Student: The target is a GIY-YIG domain-containing protein from Eubacteriales: MAGCTTLSVRNAMYWVYILHCADHTLYTGSTPRLERRIQEHNQGSGAKYTRGRRPVSLRQAWIVENRSQALRLEAFIKKLTRKEKEYLIDDPQDLLRLAKEKGYDFVIKIGDKSD

The starting design is a 79-residue minibinder: DILDAQIEVVRILLKQNQYFYLPGVMRYYLQVLKALKEEGREKEARELFEEIKSAVAKYEDKLSPESKEALRKMEELFQ

Predicted structure:
């Protein structure tokens, strides 16, 4: 019992995030360690896209329950237009509604227990 | 826990010198503060709110109406 309750939960949650790059483009990614990943991007060890577009700054993030959901949400956000991404950055709680309109069903934890 | 992950997002945003006071993120801060209070984590909520206030203090006259509304609602949580 005690051993199970002290197990790390690092595999239970992922961040899906949008960065603002130096050329004013947006980058979408997912990670189990948000702060470290942003540091990697700014150090040039993150992604090929951001390496030449540093510094990057966080615009918004969402928390999901597992890696599979993180990859699905990341793919969904990557398909959005710039205007749709800006909308979600400004109204992050509309993610679930927009995703459902497009046929996606995610478990999303953005300061709310349910949508 | 999920709320700790949300607090991490807030603190990363507050460490930046851009975007941390835009309406979307300000409303996100409000939701995290509400969740902390609902969970009985009042001391953490007050500490995080003080961090938020400190970070936006010099931009108060430049906040959008929507960001000001979010900040006002945060203040109301601790009256």
């Amino acid at each position: 019992m005690a051993g199970c309750t002290t197990l790390s939960v690092r595999n239970a949650m992922y961040w899906v995030y949008i960065l603002h790059c130096a050329d004013h483009t947006l980058y979408t990614g997912s990670t189990p360690r948000l702060e470290r990943r942003i540091q990697e991007h700014n150090q040039g060890s993150g992604a090929k896209y951001t390496r030449g577009r540093r510094p990057v700054s966080l615009r918004q993030a969402w928390i999901v329950e597992n890696r599979s959901q993180a990859l699905r949400l990341e793919a969904f956000i990557k398909k959005l237009t710039r205007k749709e991404k800006e909308y979600l950055i400004d109204d992050p709680q509309d993610l679930l509604r927009l995703a459902k309109e497009k046929g996606y069903d995610f478990v999303i934890k953005i300061g709310d227990k349910s949508d | 826990d999920i709320l700790d992950a949300q607090i991490e997002v807030v603190r990363i945003l507050l460490k930046q010198n851009q975007y941390f006071y835009l309406p979307g993120v300000m409303r996100y801060y409000l939701q995290v503060l509400k969740a902390l209070k609902e969970e009985g984590r009042e001391k953490e909520a007050r500490e995080l709110f003080e961090e938020i206030k400190s970070a936006v203090a010099k931009y108060e006259d430049k906040l959008s109406p929507e960001s000001k509304e979010a900040l006002r609602k945060m203040e109301e949580l601790f009256q």

How does it sit?

Tutor: All structures and binding effects here are computed, not measured. The binder's first helix lies across target strand residues Trp15, Leu58, Ala61 and Ile63, reaching Leu34 and Glu35 in a neighboring helix. The following binder loop meets target Ser57 and Arg59, and the second helix reaches Asp90 and Ile110.

Student: Binder Tyr28, in the second helix, rests against target Ile110. What does Y28L do?

Tutor: Predicted binding is stronger, and this variant becomes the parent, the design that gets edited next. Leu28 only grazes target Gln60, so new contacts don't explain the gain. Perhaps the ring is awkward here.

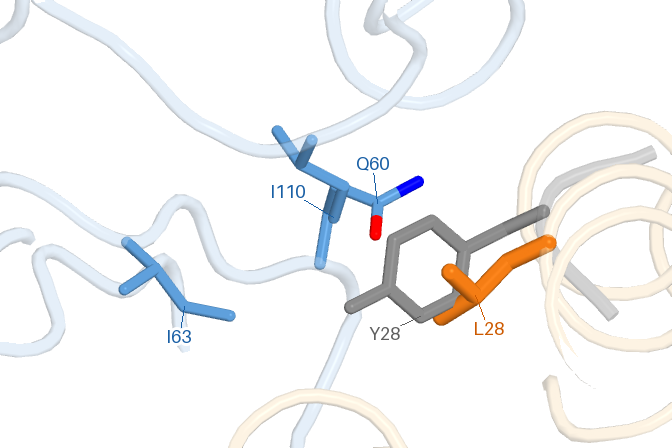
Y28L near target Gln60, Ile63 and Ile110, with the old side chain gray, the new one orange and target residues blue. Each close-up shows one of several predicted models, with close polar atoms joined by dashes; the discussion ignores those that don't recur across predictions.

Student: In the binder's loop, Leu22 just brushes target Arg59. How about L22K?

Tutor: It is predicted to improve binding and is carried forward. The pose shifts: binder Lys22 and Val25 settle against target Asp90, Leu13 against Gln60, and Leu28 against Pro92, while binder Lys15 loses its salt bridge to Glu35. A positive side chain plausibly suits the acidic Asp90, although no salt bridge forms between them.

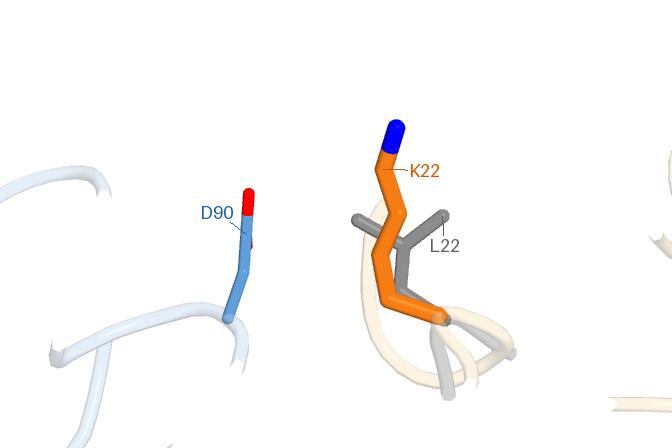
L22K beside target Asp90, with the old binder laid onto the new pose.

Student: Ile2, early in the binder's first helix, contacts target Met13 and Lys109. What happens with I2D?

Tutor: The variant comes out far behind in the prediction. Asp2 forms a salt bridge with Lys109 but leaves Met13, the pose moves, and binder Ala5 loses its backbone hydrogen bond to target Trp15. The charge pair apparently cannot replace nonpolar packing.

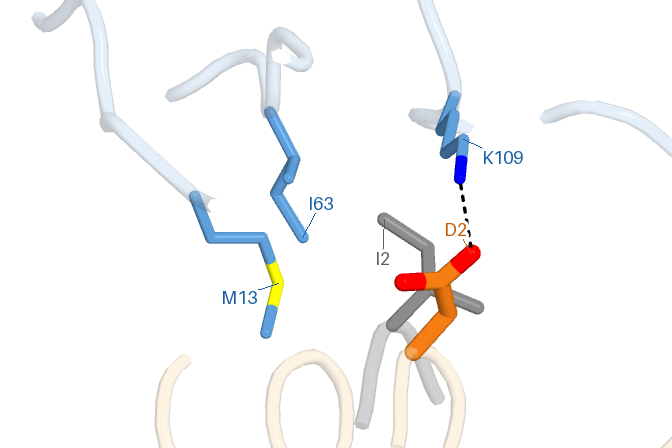
I2D with target Met13, Ile63 and Lys109.

Student: Binder Gln6 lies against target Ile63 and Ile110, and Leu28 against Pro92 and Gln93. And Q6E/L28Y?

Tutor: The pair is predicted to weaken binding. Glu6 keeps both isoleucine contacts, while Tyr28 retains only Pro92. Charge beside nonpolar residues may be costly, and tyrosine has already trailed leucine at 28, but the effects can't be separated.

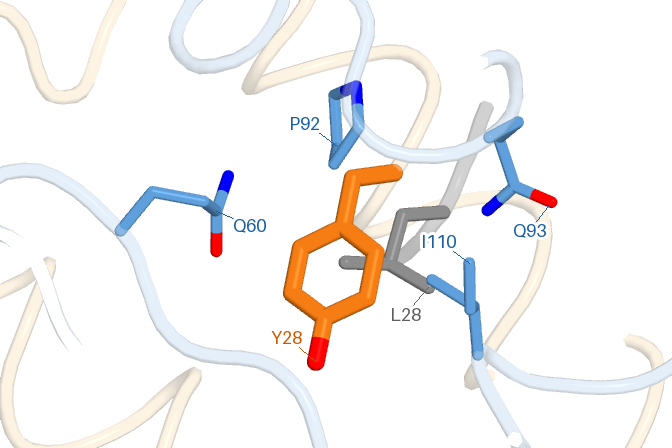
L28Y among target Gln60, Pro92, Gln93 and Ile110.

Student: What about I2F/E8Y? Binder Ile2 touches Met13 and Lys109, and Glu8 hydrogen-bonds to the backbone of target Glu35, despite their like charges.

Tutor: Predicted binding is much weaker. Phe2 adds target Ile63, and Tyr8 adds Trp15 and Leu34 while keeping the hydrogen bond. Yet the pose changes, breaking the Ala5 bond to target Trp15 and pulling binder Ile12 off Ile38. Either ring, or both, may be displacing the helix.

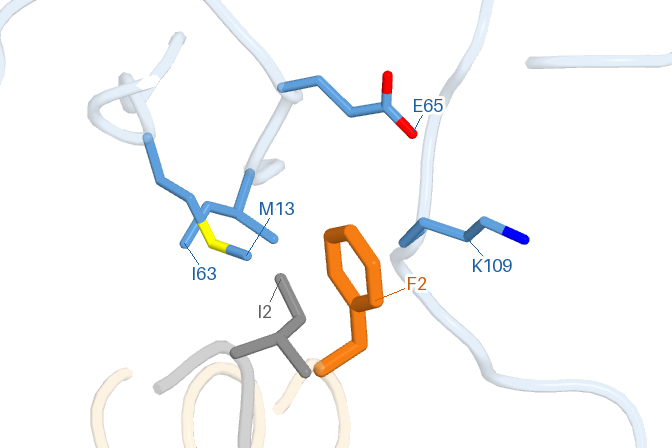
I2F with target Met13, Ile63, Glu65 and Lys109.

Student: Besides that backbone bond, binder Ala5 nestles against target Trp15 and Ile63, while Val25 touches Asp90. How does A5M/V25I fare?

Tutor: It is predicted to impair binding severely. Met5 reaches target Met13 but loses the backbone bond, and Ile25 leaves Asp90, only skimming Arg59. Binder Lys22 also comes off Asp90. Both replacements add bulk, so crowding at either site is plausible.

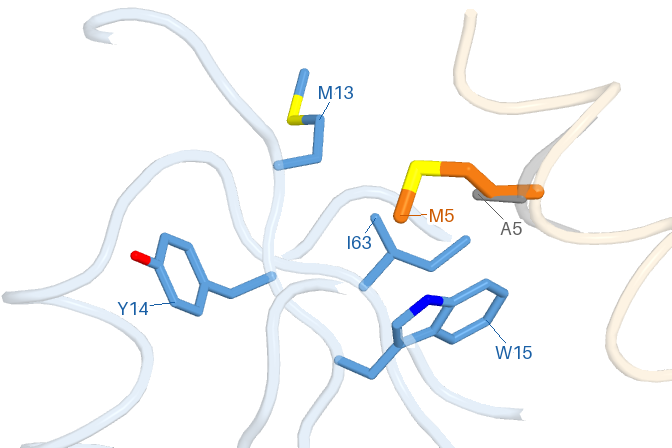
A5M with target Met13, Tyr14, Trp15 and Ile63.

Student: Binder loop residue Asn17 hydrogen-bonds to the backbone of target Arg59. What does N17L bring?

Tutor: A large drop in predicted binding. Leu17 has no lasting target contact, and binder Leu13, Val25 and Leu28 lose Gln60, Asp90 and Pro92, respectively. Leucine's side chain cannot hydrogen-bond, which suggests the asparagine amide positions this whole region.

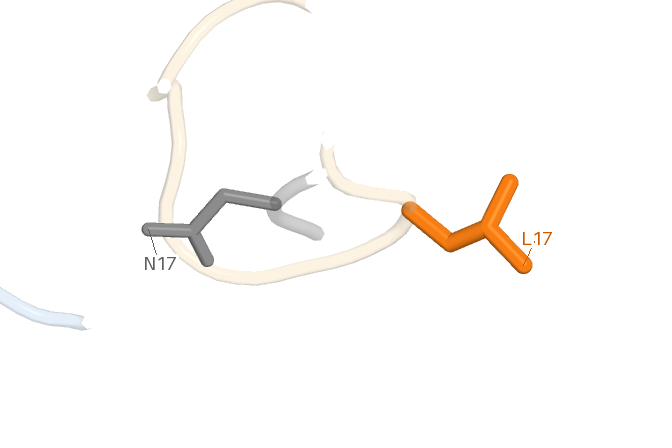
N17L, with the old binder laid onto the new pose and no target residue close enough to draw.

Student: Ser67, in the binder's fourth helix, has no regular contact with the target. What of S67A?

Tutor: Predicted binding is essentially unchanged, so the parent stays. Ala67 is also off the interface, and although binder Leu13 slips from target Gln60, that seems to matter little.

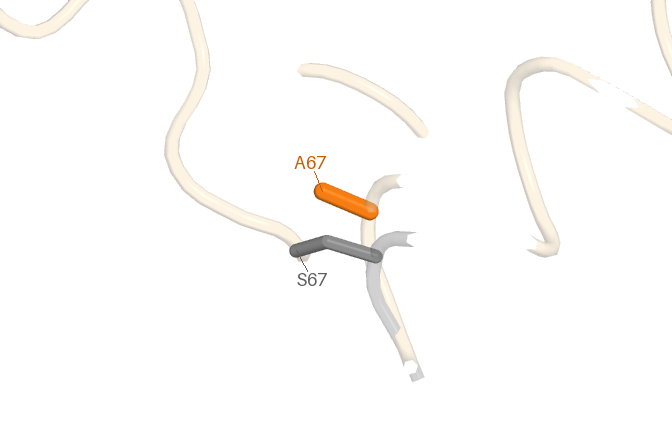
S67A, with no target residue close enough to draw.

Student: Binder Lys22 sits against target Asp90. What does K22R do?

Tutor: It is predicted to diminish binding sharply. Arg22 makes a salt bridge with Asp90, but also approaches the positive target Arg59, and the contacts of binder Leu13, Val25 and Leu28 with Gln60, Asp90 and Pro92 disappear. The broader charged group may fit poorly between those target residues, so charge alone seems insufficient.

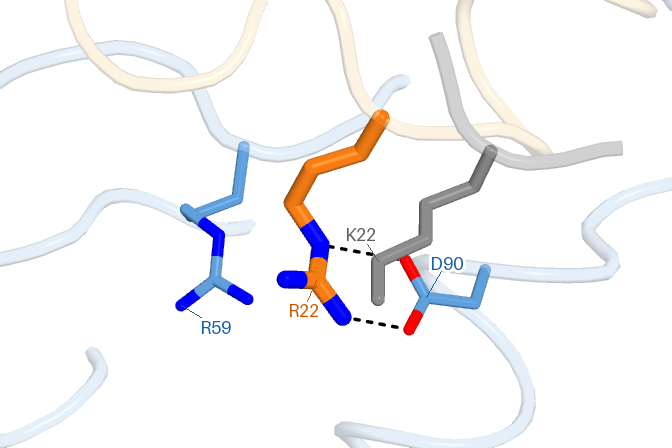
K22R with target Arg59 and Asp90.

Student: Binder Gln18, in the loop, makes no steady contact, and Gln31, in the second helix, lightly touches target Gln93, Asp112 and Ser114. How about Q18P/Q31A?

Tutor: This variant comes out ahead in the prediction and becomes the parent. Pro18 stays off the target and Ala31 just grazes Gln93. Binder Lys22 now forms a salt bridge with Asp90, while Leu28 loses Gln93. Proline may stiffen the loop, or alanine may favor the helix and shed unhelpful bulk, but neither is tested alone.

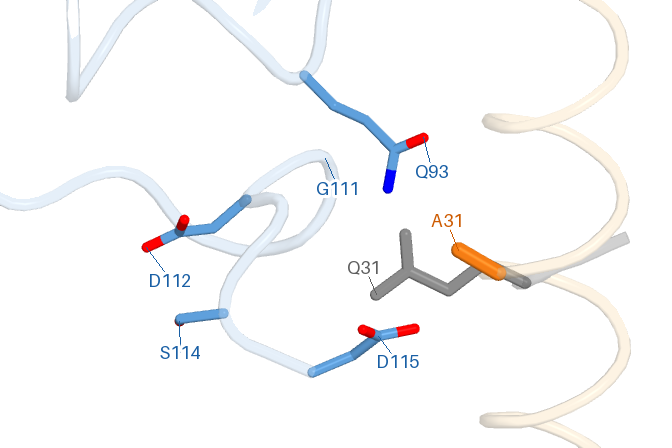
Q31A near target Gln93, Asp112 and Ser114.

Student: In the first helix, binder Ile12 meets target Leu34, Glu35, Ile38 and Leu58. And I12M?

Tutor: The prediction hardly moves, and Ile12 stays. Met12 keeps all but Leu58, which binder Gln16 now rests against. This largely nonpolar patch seems to accept either hydrophobic shape.

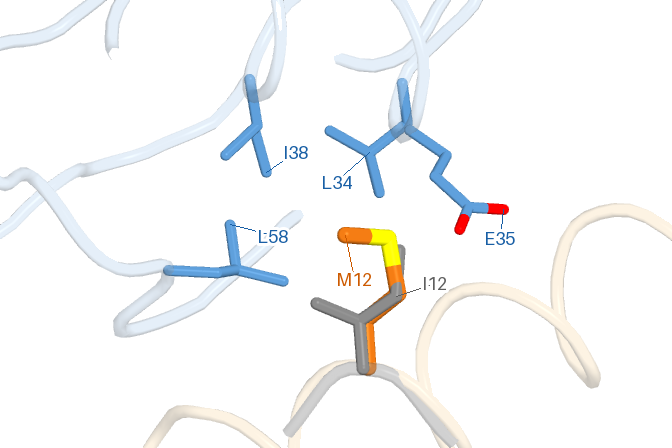
I12M with target Leu34, Glu35, Ile38 and Leu58.

Student: Binder Leu28 leans on target Pro92. What happens with L28H?

Tutor: Predicted binding is weaker. His28 still touches Pro92, so the contacts offer little explanation. Together with tyrosine, it suggests that a rigid ring suits this spot less well than leucine.

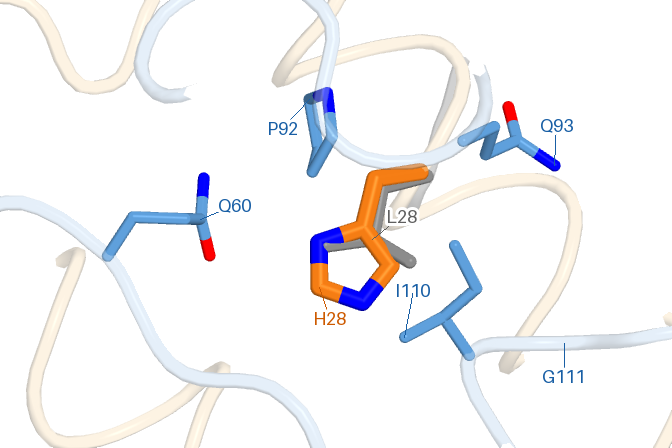
L28H among target Gln60, Pro92, Gln93 and Ile110.

Student: What about V25P/L28I, where binder Val25 touches target Asp90 and Leu28 touches Pro92?

Tutor: The combination is predicted to weaken binding greatly. Ile28 keeps Pro92, but Pro25 leaves Asp90 and only brushes target Gln60 and Ile89. Proline can distort a helix, and isoleucine branches closer to the backbone than leucine, so either could contribute.

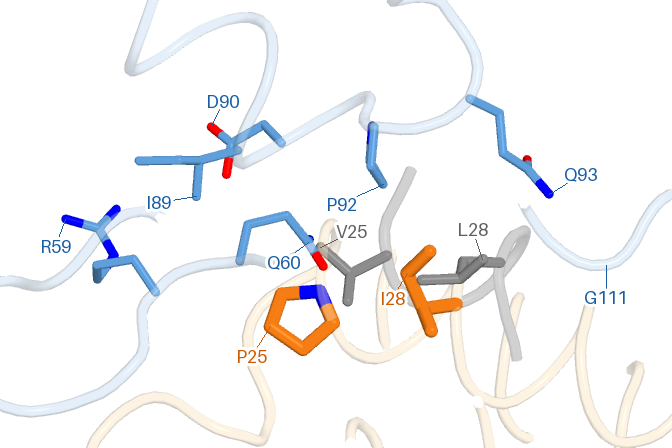
V25P/L28I near target Gln60, Ile89, Asp90 and Pro92.

Student: Asp1, at the binder's tip, makes only glancing contact with target Met13. How does D1I fare?

Tutor: It falls behind the parent in the prediction. Ile1 sits more firmly against Met13, so the contacts don't account for the loss. Aspartate often stabilizes the start of a helix, a role isoleucine would fill poorly.

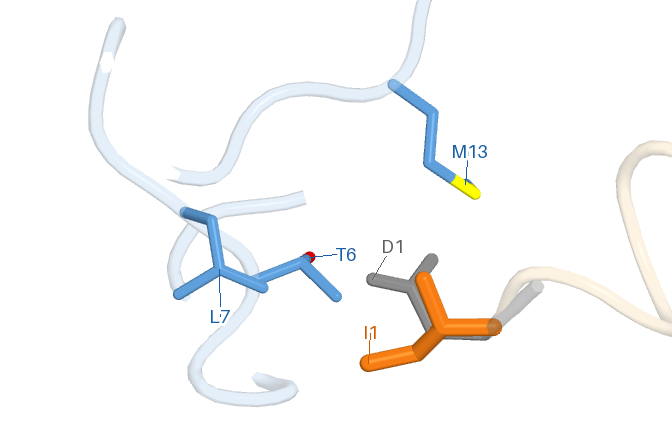
D1I with target Thr6, Leu7 and Met13.

Student: Back at binder Leu28, against target Pro92, what does L28K do?

Tutor: Predicted binding stays about level, and leucine is retained. Lys28 keeps Pro92, hydrogen-bonds to target Gln60 and the Ala61 backbone, and forms a salt bridge with Asp112. Its flexible chain may stand in for leucine, while the new bonds perhaps only repay the cost of taking its charge out of water.

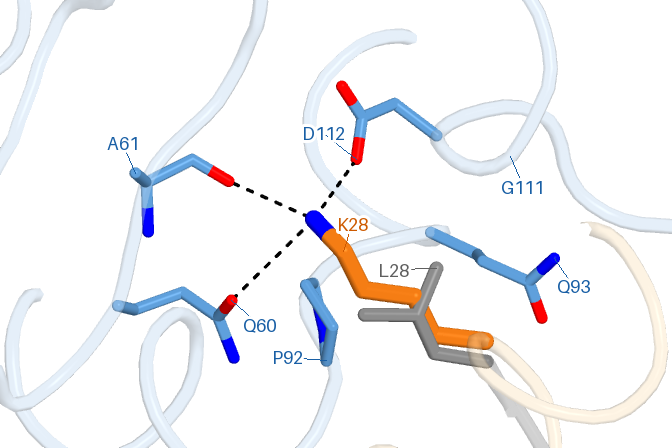
L28K with target Gln60, Ala61, Pro92 and Asp112.

Student: Binder Asn17 lies against target Arg59 and hydrogen-bonds to its backbone. And N17S?

Tutor: It is predicted to impair binding heavily. Ser17 merely grazes target Leu58, and the salt bridge from binder Lys22 to Asp90 goes too. Serine is polar but probably too short. With the leucine result, this points to a need for both reach and hydrogen bonding.

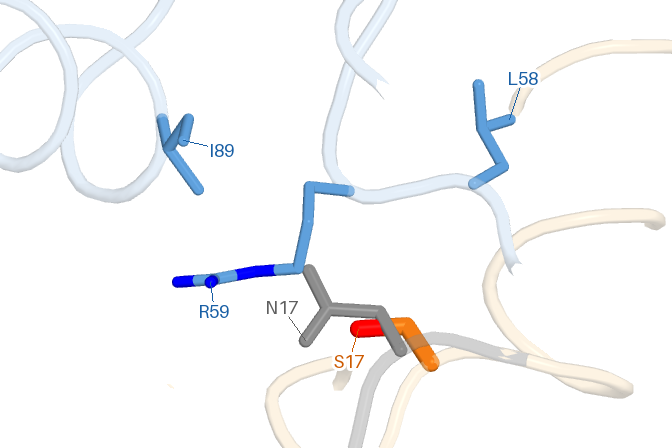
N17S with target Leu58, Arg59 and Ile89.

Student: Binder Glu8 bonds to the backbone of target Glu35, close to its negative charge. What comes of E8I?

Tutor: There is no real change in predicted binding, so Glu8 remains. Ile8 gives up the hydrogen bond, removes the like-charge pairing and rests against target Trp15 and Glu35. These effects may roughly cancel.

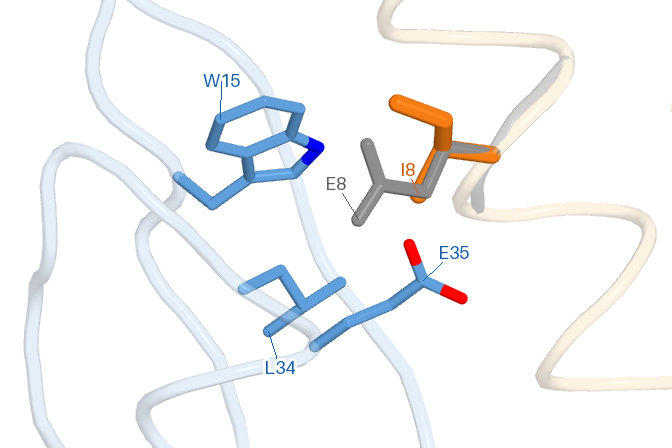
E8I with target Trp15, Leu34 and Glu35.

Student: Val32, in the binder's second helix, has no consistent target contact. How about V32L?

Tutor: It ties with the parent in the prediction and is not kept. Leu32 doesn't engage the target either, which probably explains the lack of effect.

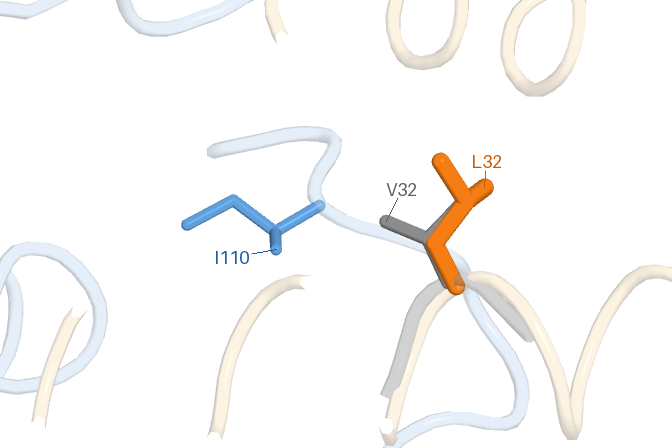
V32L near target Ile110.

Student: Which design is best overall?

Tutor: The one carrying Q18P/L22K/Y28L/Q31A. Its predicted binding is much stronger than the starting design's, and its interface is modelled with confidence.

Its sequence is: DILDAQIEVVRILLKQNPYFYKPGVMRLYLAVLKALKEEGREKEARELFEEIKSAVAKYEDKLSPESKEALRKMEELFQ

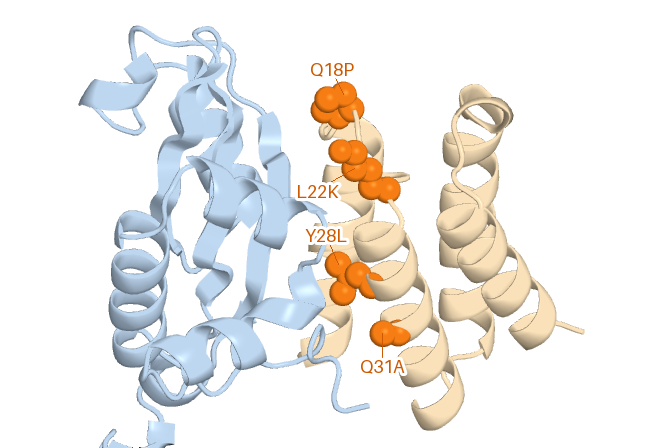
The final complex, with the target pale blue, the binder pale orange and side chains that differ from the start as orange spheres.

Student: So what does this target want from a binder?

Tutor: The predictions favor a closely fitted first helix, with binder Ile2 and the small Ala5 against target Met13, Trp15 and Ile63, Gln6 by Ile110, and Val9 on Ala61. Binder position 12 suits isoleucine or methionine against Leu34 and Ile38, while Leu13 covers Leu58 through Gln60. Position 8 accepts glutamate or isoleucine.

Further along, they favor binder Asn17 bonded to the target's Arg59 backbone, Lys22 and Val25 at Asp90, and leucine or lysine at 28 against Pro92. Pro18 and Ala31 are favored as a pair.

They argue against isoleucine at binder position 1, aspartate at 2, leucine or serine at 17, arginine at 22 and rings at 28. Extra bulk at 2, 5, 8 or 25 and proline at 25 are suspect, though only from combined replacements. Above all, an added contact or salt bridge is a poor bargain in these predictions when it disturbs the existing fit.